The target was a putative MobA-related protein from Chloracidobacterium.

Target sequence: MSVAPGRFPSAAILLAGGAARRMGGRPKLLLSIDGESLLQRAIRLARAVQAAPILVVLGGHAESYRAHLADADSGPDVQLIDNPQWAEGLGASLRCGVAALPPNRPPEATFFVLAPDQPLVSVTQLHRLQDALRDHPEATAAACDYAGTPGVPVLFRYVWRHRLLEAHGDIGARRYLQEYRHEVTTLPFPEGACDIDTDEDYAAFLRR

Starting nanobody (the binder), numbered sequentially like the target: EVQLVESGGGLVQAGGSLRLSCVASGITLNSNIHAWYRQPPGNERDWVATIFRELTFYADSVKGRFTVSRDNAKNTLYLQMNSLEPEDTATYYCWDLRNRIWGQGTLVTVSS

The two are predicted to dock like this:
Amino acid sequence: MSVAPGRFPSAAILLAGGAARRMGGRPKLLLSIDGESLLQRAIRLARAVQAAPILVVLGGHAESYRAHLADADSGPDVQLIDNPQWAEGLGASLRCGVAALPPNRPPEATFFVLAPDQPLVSVTQLHRLQDALRDHPEATAAACDYAGTPGVPVLFRYVWRHRLLEAHGDIGARRYLQEYRHEVTTLPFPEGACDIDTDEDYAAFLRR
Amino acid sequence: EVQLVESGGGLVQAGGSLRLSCVASGITLNSNIHAWYRQPPGNERDWVATIFRELTFYADSVKGRFTVSRDNAKNTLYLQMNSLEPEDTATYYCWDLRNRIWGQGTLVTVSS
């Protein structure tokens, strides 16, 4: 067959809705590594795995992040989504991103959930998540494993959409991954435990 | 050898009903994602319905009219199609995600 029906590129949800309270309320995703903001880097990673669409869920710093992104960073493949309930917590941002996914796709289609504050996430790790779902067709999600705890980056099949539309409060992807662990395949990714939440984290990362 | 064989297609008047069958051999249907797709004449295959364990999913165009189901004893996937419209005219295919295989297809023609 010349085209595999129902094959869609993975969508990607970038969770950028938080207030960055541990950064004194400053827009932490504008912090730069090698000339590229954390937010720009997350978009570049999603593009590198040919994710379409790339949904950037904004919240507490929406104006700053919109102003920061140039035309190239916000091309037709990137959609900036405002979450008016961002203060409710991570679950509201996840729900908001999932609600914005293209509708009417088969449940075997996929989408990533990424946090831009993980500077060691790589294209290689995103490809490993894709390979994991290919190699484990019984699984409905591939997640990173942090010493026995699953977390982002995650690649979900669309069958998860209805579950994640119920997300609220500070209940993020981890709680759902644990609840449905019999359907989840995991990959060790200790580097992903490195996240930038404070000025000290950023300074320490730059000294690496 | 893994095979999927569809049957039950035919000519039907608009408003009518048909039930398609997909008999699987070499695999067990109860644990994998299995789907119905359709290919209208001159077009690409479109997703119709999927079953995964106890869960069923439908394209918006067929919700409320089509029902996917499974008989584990017969290792058979079904598609009950009600209130058929001319736009439902297509070759209907059974799909298995694990082995990435298609059946041969069964033609459904809905006349106005």

All structures and binding effects described here were computed, and none was measured.

## Variant 1

The first replacement was I to M at position 33, in CDR1, where isoleucine lay against target E108. Predicted affinity was higher, and this became the parent sequence. Methionine kept that contact and also reached target P107, R157 and V159, probably because its long, unbranched chain could extend across this partly nonpolar patch.

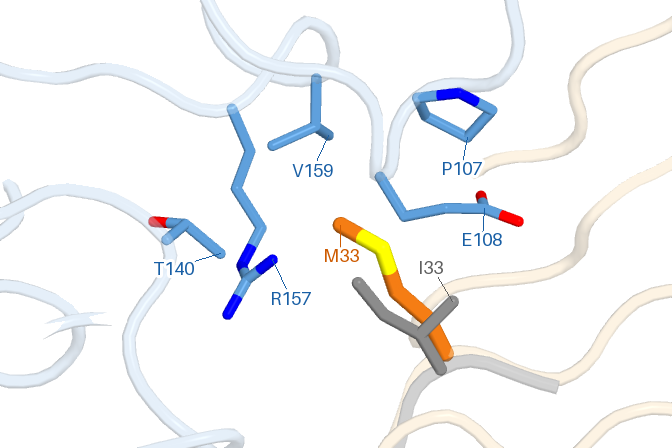
I to M at position 33 beside target P107, E108, R157 and V159, with the old side chain gray, the new one orange and target residues blue. The close-ups each come from a single predicted structure, whose polar contacts are dashed; the text counts only contacts that most of the models share.

## Variant 2

CDR3 received L to Y at position 97 and R to E at position 98. Leucine had touched target E108, while arginine rested on target P137 and formed a salt bridge with E138. The pair was predicted to be very damaging and was dropped. Y97 hydrogen-bonded to target E108, but binder T50 lost its own bond to that residue, and E98 only grazed target P137. Placing an acid near target E138 may have added to the cost.

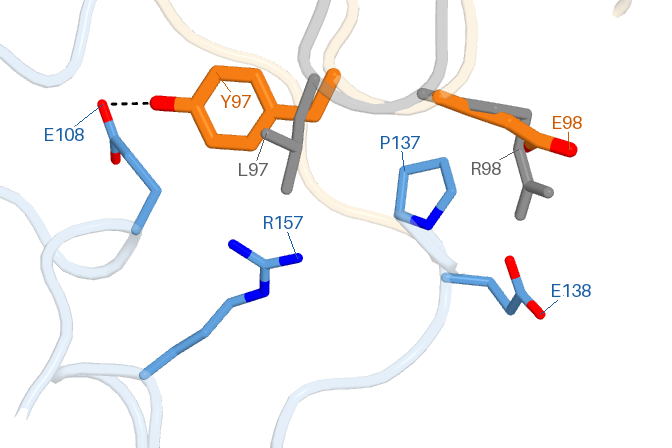
L to Y at position 97 and R to E at position 98, near target E108, P137 and E138.

## Variant 3

In CDR2, T to Y at position 50 was combined with F to Y at position 52. Threonine had contacted target P107 and hydrogen-bonded to E108, and phenylalanine had leaned on target T140. The variant came out far behind in the prediction, so the parent stayed. Y52 added target V159 and a hydrogen bond to E183. Y50 lay on target P106 and P107 without bonding to E108, and binder M33, F57 and D60 lost contacts, suggesting that a ring at position 50 crowded the interface.

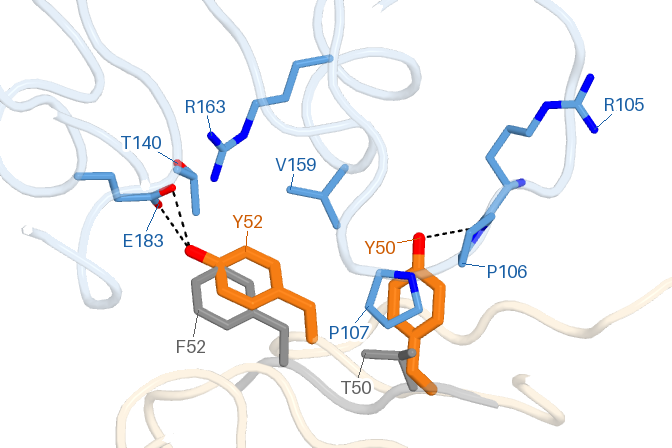
T to Y at position 50 and F to Y at position 52, with target P106, P107, T140, V159 and E183.

## Variant 4

This variant made T to N at position 50 and W to Y at position 95, in CDR3. The threonine had engaged target P107 and E108, and the tryptophan target P5. Predicted affinity was much lower, and neither replacement was kept. The complex could not be modelled reliably, leaving no contacts to explain the result.

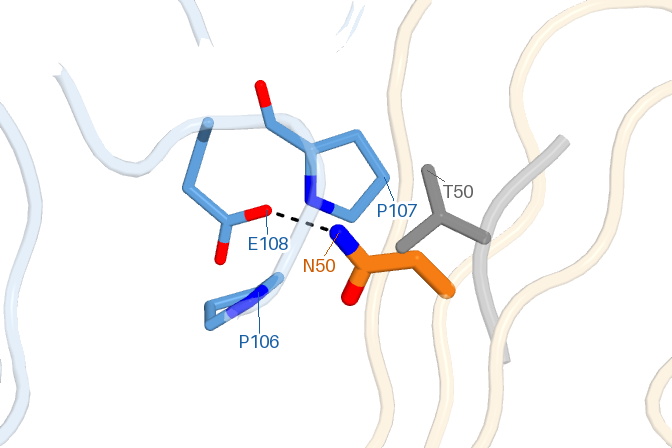
T to N at position 50, near target P106, P107 and E108.

## Variant 5

F to Y at position 57 altered a CDR2 ring resting on target P107 and V159. The replacement was predicted to be harmless but offered no advantage, and the parent was retained. Tyrosine covered the same residues, and its hydroxyl apparently found no partner.

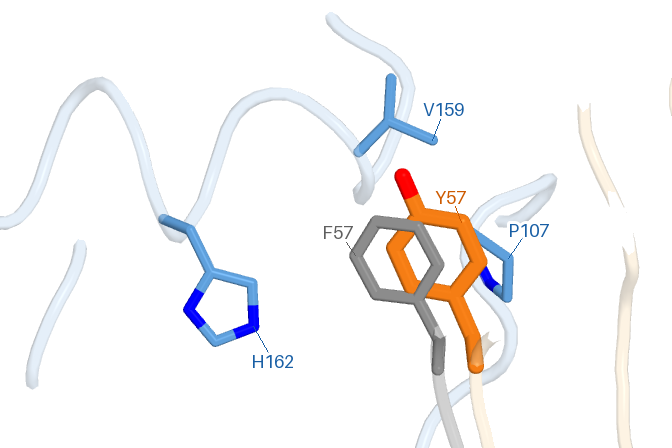
F to Y at position 57, beside target P107, V159 and H162.

## Variant 6

Next came F to M at position 52, where the ring had contacted target T140. This was computed to be unfavorable and was set aside. Methionine touched target V159 instead, and a flexible chain probably covered this surface less well than a flat ring.

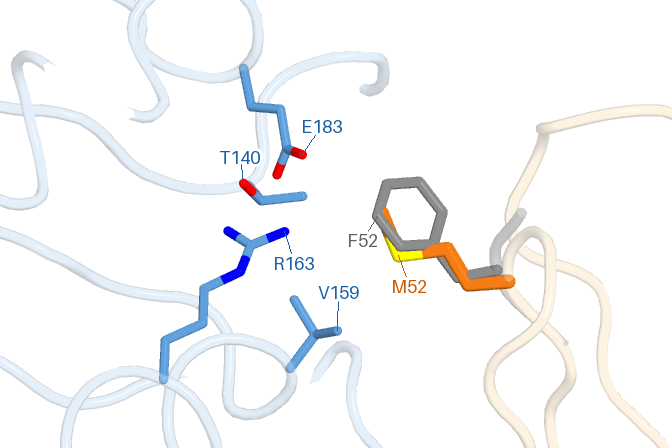
F to M at position 52, among target T140, V159, R163 and E183.

## Variant 7

M to I at position 33 was paired with N to Y at position 99, in CDR3. Methionine had spanned target P107, E108, R157 and V159, whereas asparagine had no lasting contact. The variant came out behind in the prediction and was discarded. I33 reached only target E108, Y99 engaged nothing steadily, and binder R98 lost its salt bridge to target E138. Given variant 1, the shorter reach at position 33 likely explained at least part of the decline.

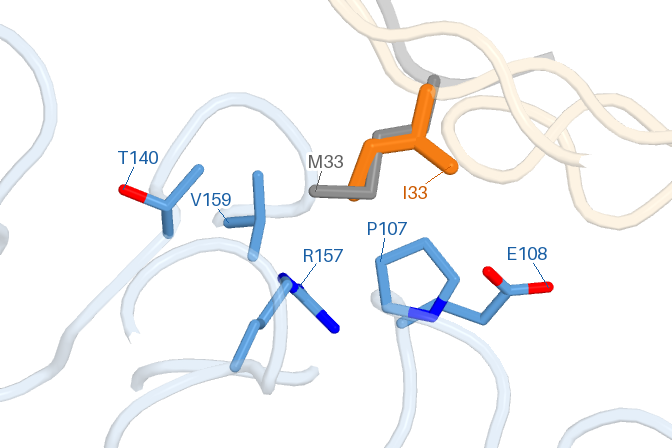
M to I at position 33, with target P107, E108, R157 and V159.

## Variant 8

The replacements were A to T at position 35, in CDR1, and F to Y at position 52. Alanine had only brushed target E108, and phenylalanine had lain on target T140. Together they were predicted to be advantageous, and both entered the parent sequence. T35 and binder W95 now hydrogen-bonded to target E108 in place of binder T50, while Y52 covered target T140 and V159. These gains seemingly outweighed a lost salt bridge between binder E44 and target R7, although neither replacement was tested alone. The outcome also pointed to Y50 as the likelier problem in variant 3.

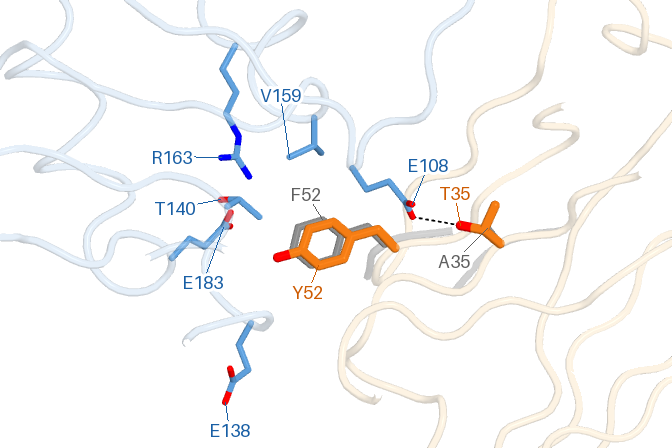
A to T at position 35 and F to Y at position 52, with target E108, T140, V159 and E183.

## Variant 9

H to N at position 34, in CDR1, accompanied L to E at position 55, in CDR2. Histidine had made no steady contact, and leucine had just skimmed target V159. The prediction put this variant ahead, making it the new parent. E55 hydrogen-bonded to target H162, binder Y52 settled against target E183, and N34 remained unengaged. A carboxylate suits a histidine partner, though an indirect contribution from N34 could not be excluded.

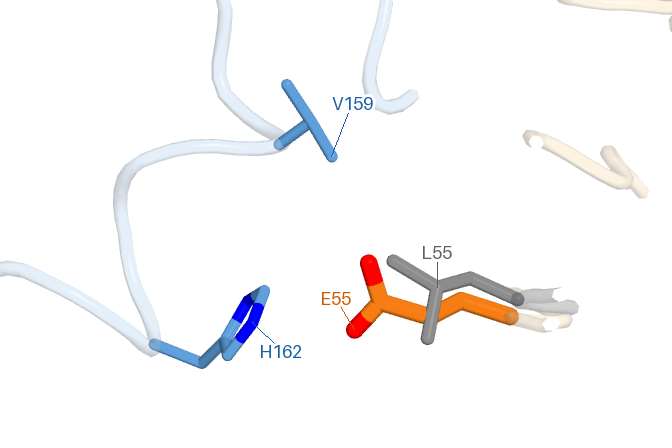
L to E at position 55, near target V159 and H162.

## Variant 10

Y to E at position 52 replaced a ring that lay across target T140, V159 and E183 and hydrogen-bonded to the last. Predicted affinity was far lower, so tyrosine stayed. Glutamate hardly reached target T140 and V159, and both the binder R53 salt bridge to target E183 and the binder E55 bond to target H162 disappeared. Lost ring surface and repulsion from target E183 were plausible causes.

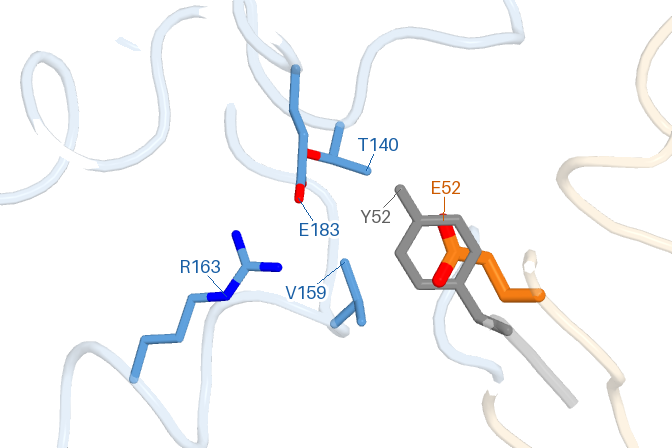
Y to E at position 52, among target T140, V159, R163 and E183.

## Variant 11

Y to P at position 52 came with R to T at position 98. Tyrosine had engaged target T140, V159 and E183, while arginine only grazed target P137 and E138 in this parent. The combination was computed to be strongly unfavorable and was not adopted. P52 kept a faint contact with target V159, T98 one with target P137, and binder W95 lost its bond to target E108. Losing the aromatic ring probably mattered, as in variants 6 and 10.

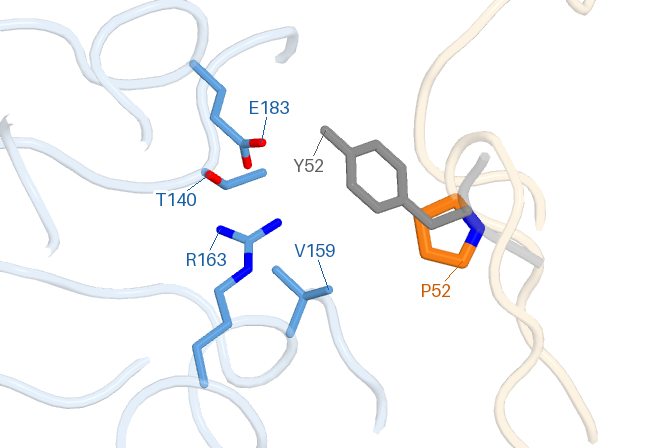
Y to P at position 52, with target T140, V159, R163 and E183.

## Variant 12

L to F at position 97 changed a residue in light contact with target E108, P137 and R157. It was predicted to be harmful, and leucine was kept. Phenylalanine pressed more closely on target E108 and R157, but binder W95 lost its bond to E108 and binder R100 left target R134. The larger ring may have displaced its CDR3 neighbors.

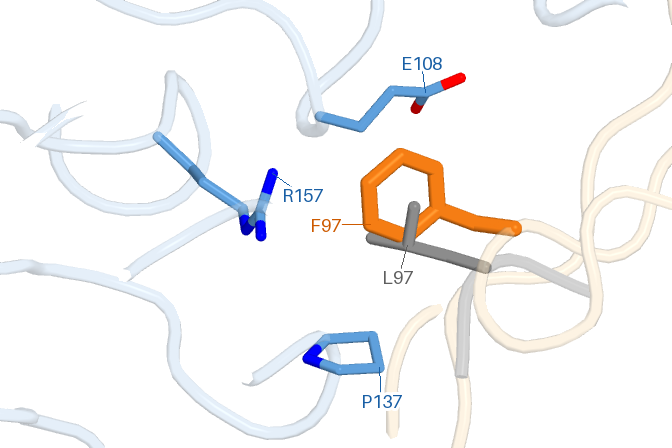
L to F at position 97, beside target E108, P137 and R157.

## Variant 13

With R to F at position 98, the affected side chain was one that only brushed target P137 and E138. The replacement was predicted to be tolerated, without benefit, and the parent stood. Phenylalanine lay against both residues, suggesting that a positive charge here was dispensable in this parent.

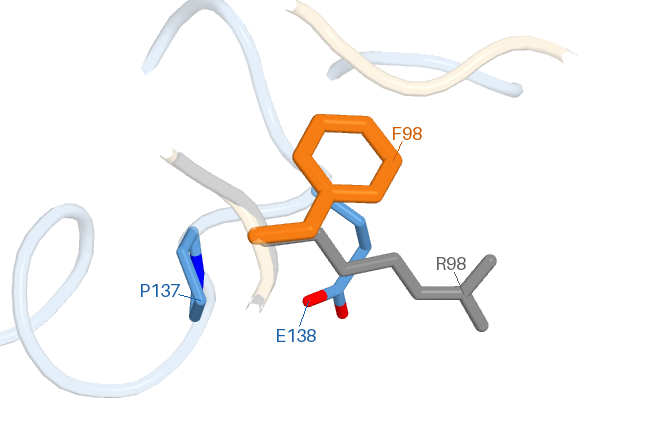
R to F at position 98, near target P137 and E138.

## Variant 14

CDR2 received R to I at position 53 and F to L at position 57. Arginine had formed a salt bridge with target E183, and phenylalanine had covered target P107 and V159. The variant fell far behind in the prediction and was dropped. I53 scarcely touched target E183, and both L57 and binder Y52 lost hold of target V159. The missing charge pair and the reduced nonpolar cover could each have contributed.

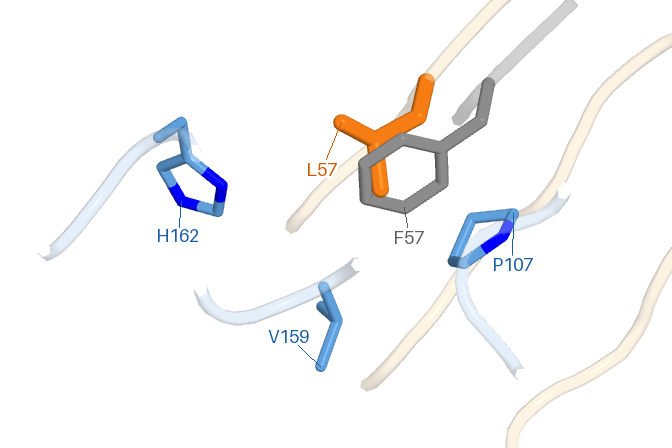
F to L at position 57, beside target P107, V159 and H162.

## Variant 15

R to H at position 53 was joined by L to W at position 97. Arginine had paired with target E183, and leucine had lightly touched target E108, P137 and R157. Predicted affinity was much lower, leaving the parent unchanged. Histidine, shorter and usually neutral, formed no salt bridge. W97 only skimmed target P137 and R157, and binder W95 again lost its bond to target E108. Both replacements were plausible liabilities, given variants 12 and 14.

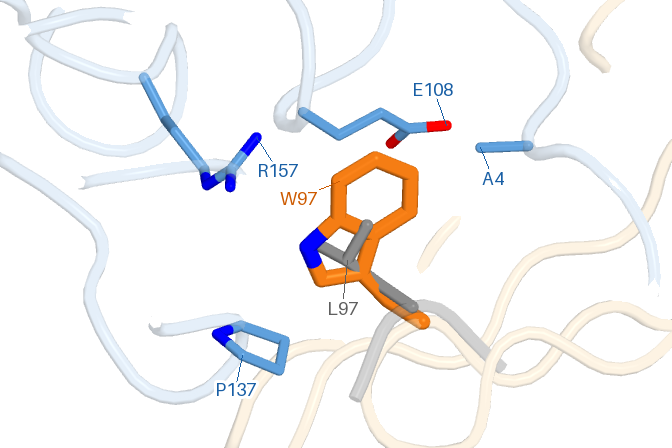
L to W at position 97, with target A4, E108, P137 and R157.

## Variant 16

S to N at position 31 involved a CDR1 residue with no steady target contact. Predicted affinity was essentially unchanged, and serine was retained. Asparagine found no partner either, presumably because the position lay too far from the target.

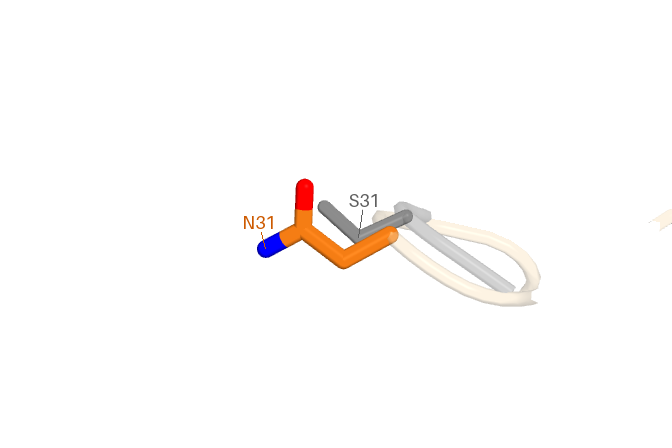
S to N at position 31, with no target residue close enough to be drawn.

## The resulting design

Variant 9 was the best overall, carrying M33, N34, T35, Y52 and E55. It came out far ahead of the starting nanobody in the prediction, with a confidently modelled interface.

Final sequence: EVQLVESGGGLVQAGGSLRLSCVASGITLNSNMNTWYRQPPGNERDWVATIYREETFYADSVKGRFTVSRDNAKNTLYLQMNSLEPEDTATYYCWDLRNRIWGQGTLVTVSS

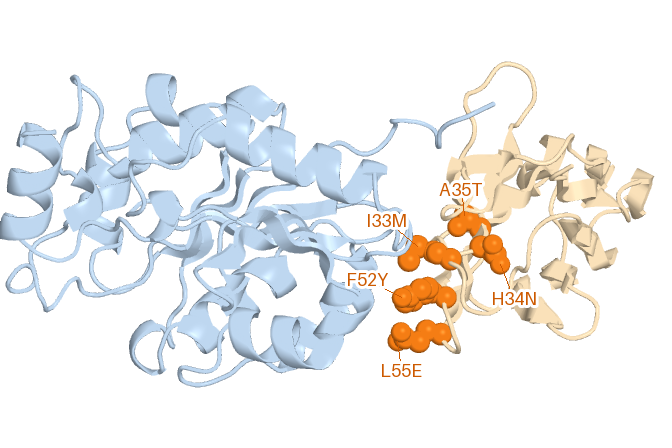
The final complex, with the target pale blue, the binder pale orange and side chains that differ from the start as orange spheres.

## What the predictions favored

The predictions favored nonpolar cover over target P107 and V159, with a long, flexible methionine at binder position 33 and an aromatic ring at 57. Position 52 called for a ring as well, and tyrosine there could also bond to target E183. Polar partners surrounded this patch in the best design: binder R53 for target E183, binder E55 for target H162, and binder Y37 and W95 for target E108.

The binder's framework also carried much of the modelled interface, although it was not varied. W47 lay along target N104 to P107, D60 met target N104, D46 paired with target R7, and R45 and W102 held the target's N-terminal loop.

The predictions disfavored removing the ring at binder position 52, especially for an acid, and enlarging L97 to an aromatic residue. Replacing T50 or R53 also fared poorly, though only paired replacements tested them. N31, Y57 and F98 were each predicted to be tolerated without gain, and added contact appeared to help only when the neighboring interactions largely survived.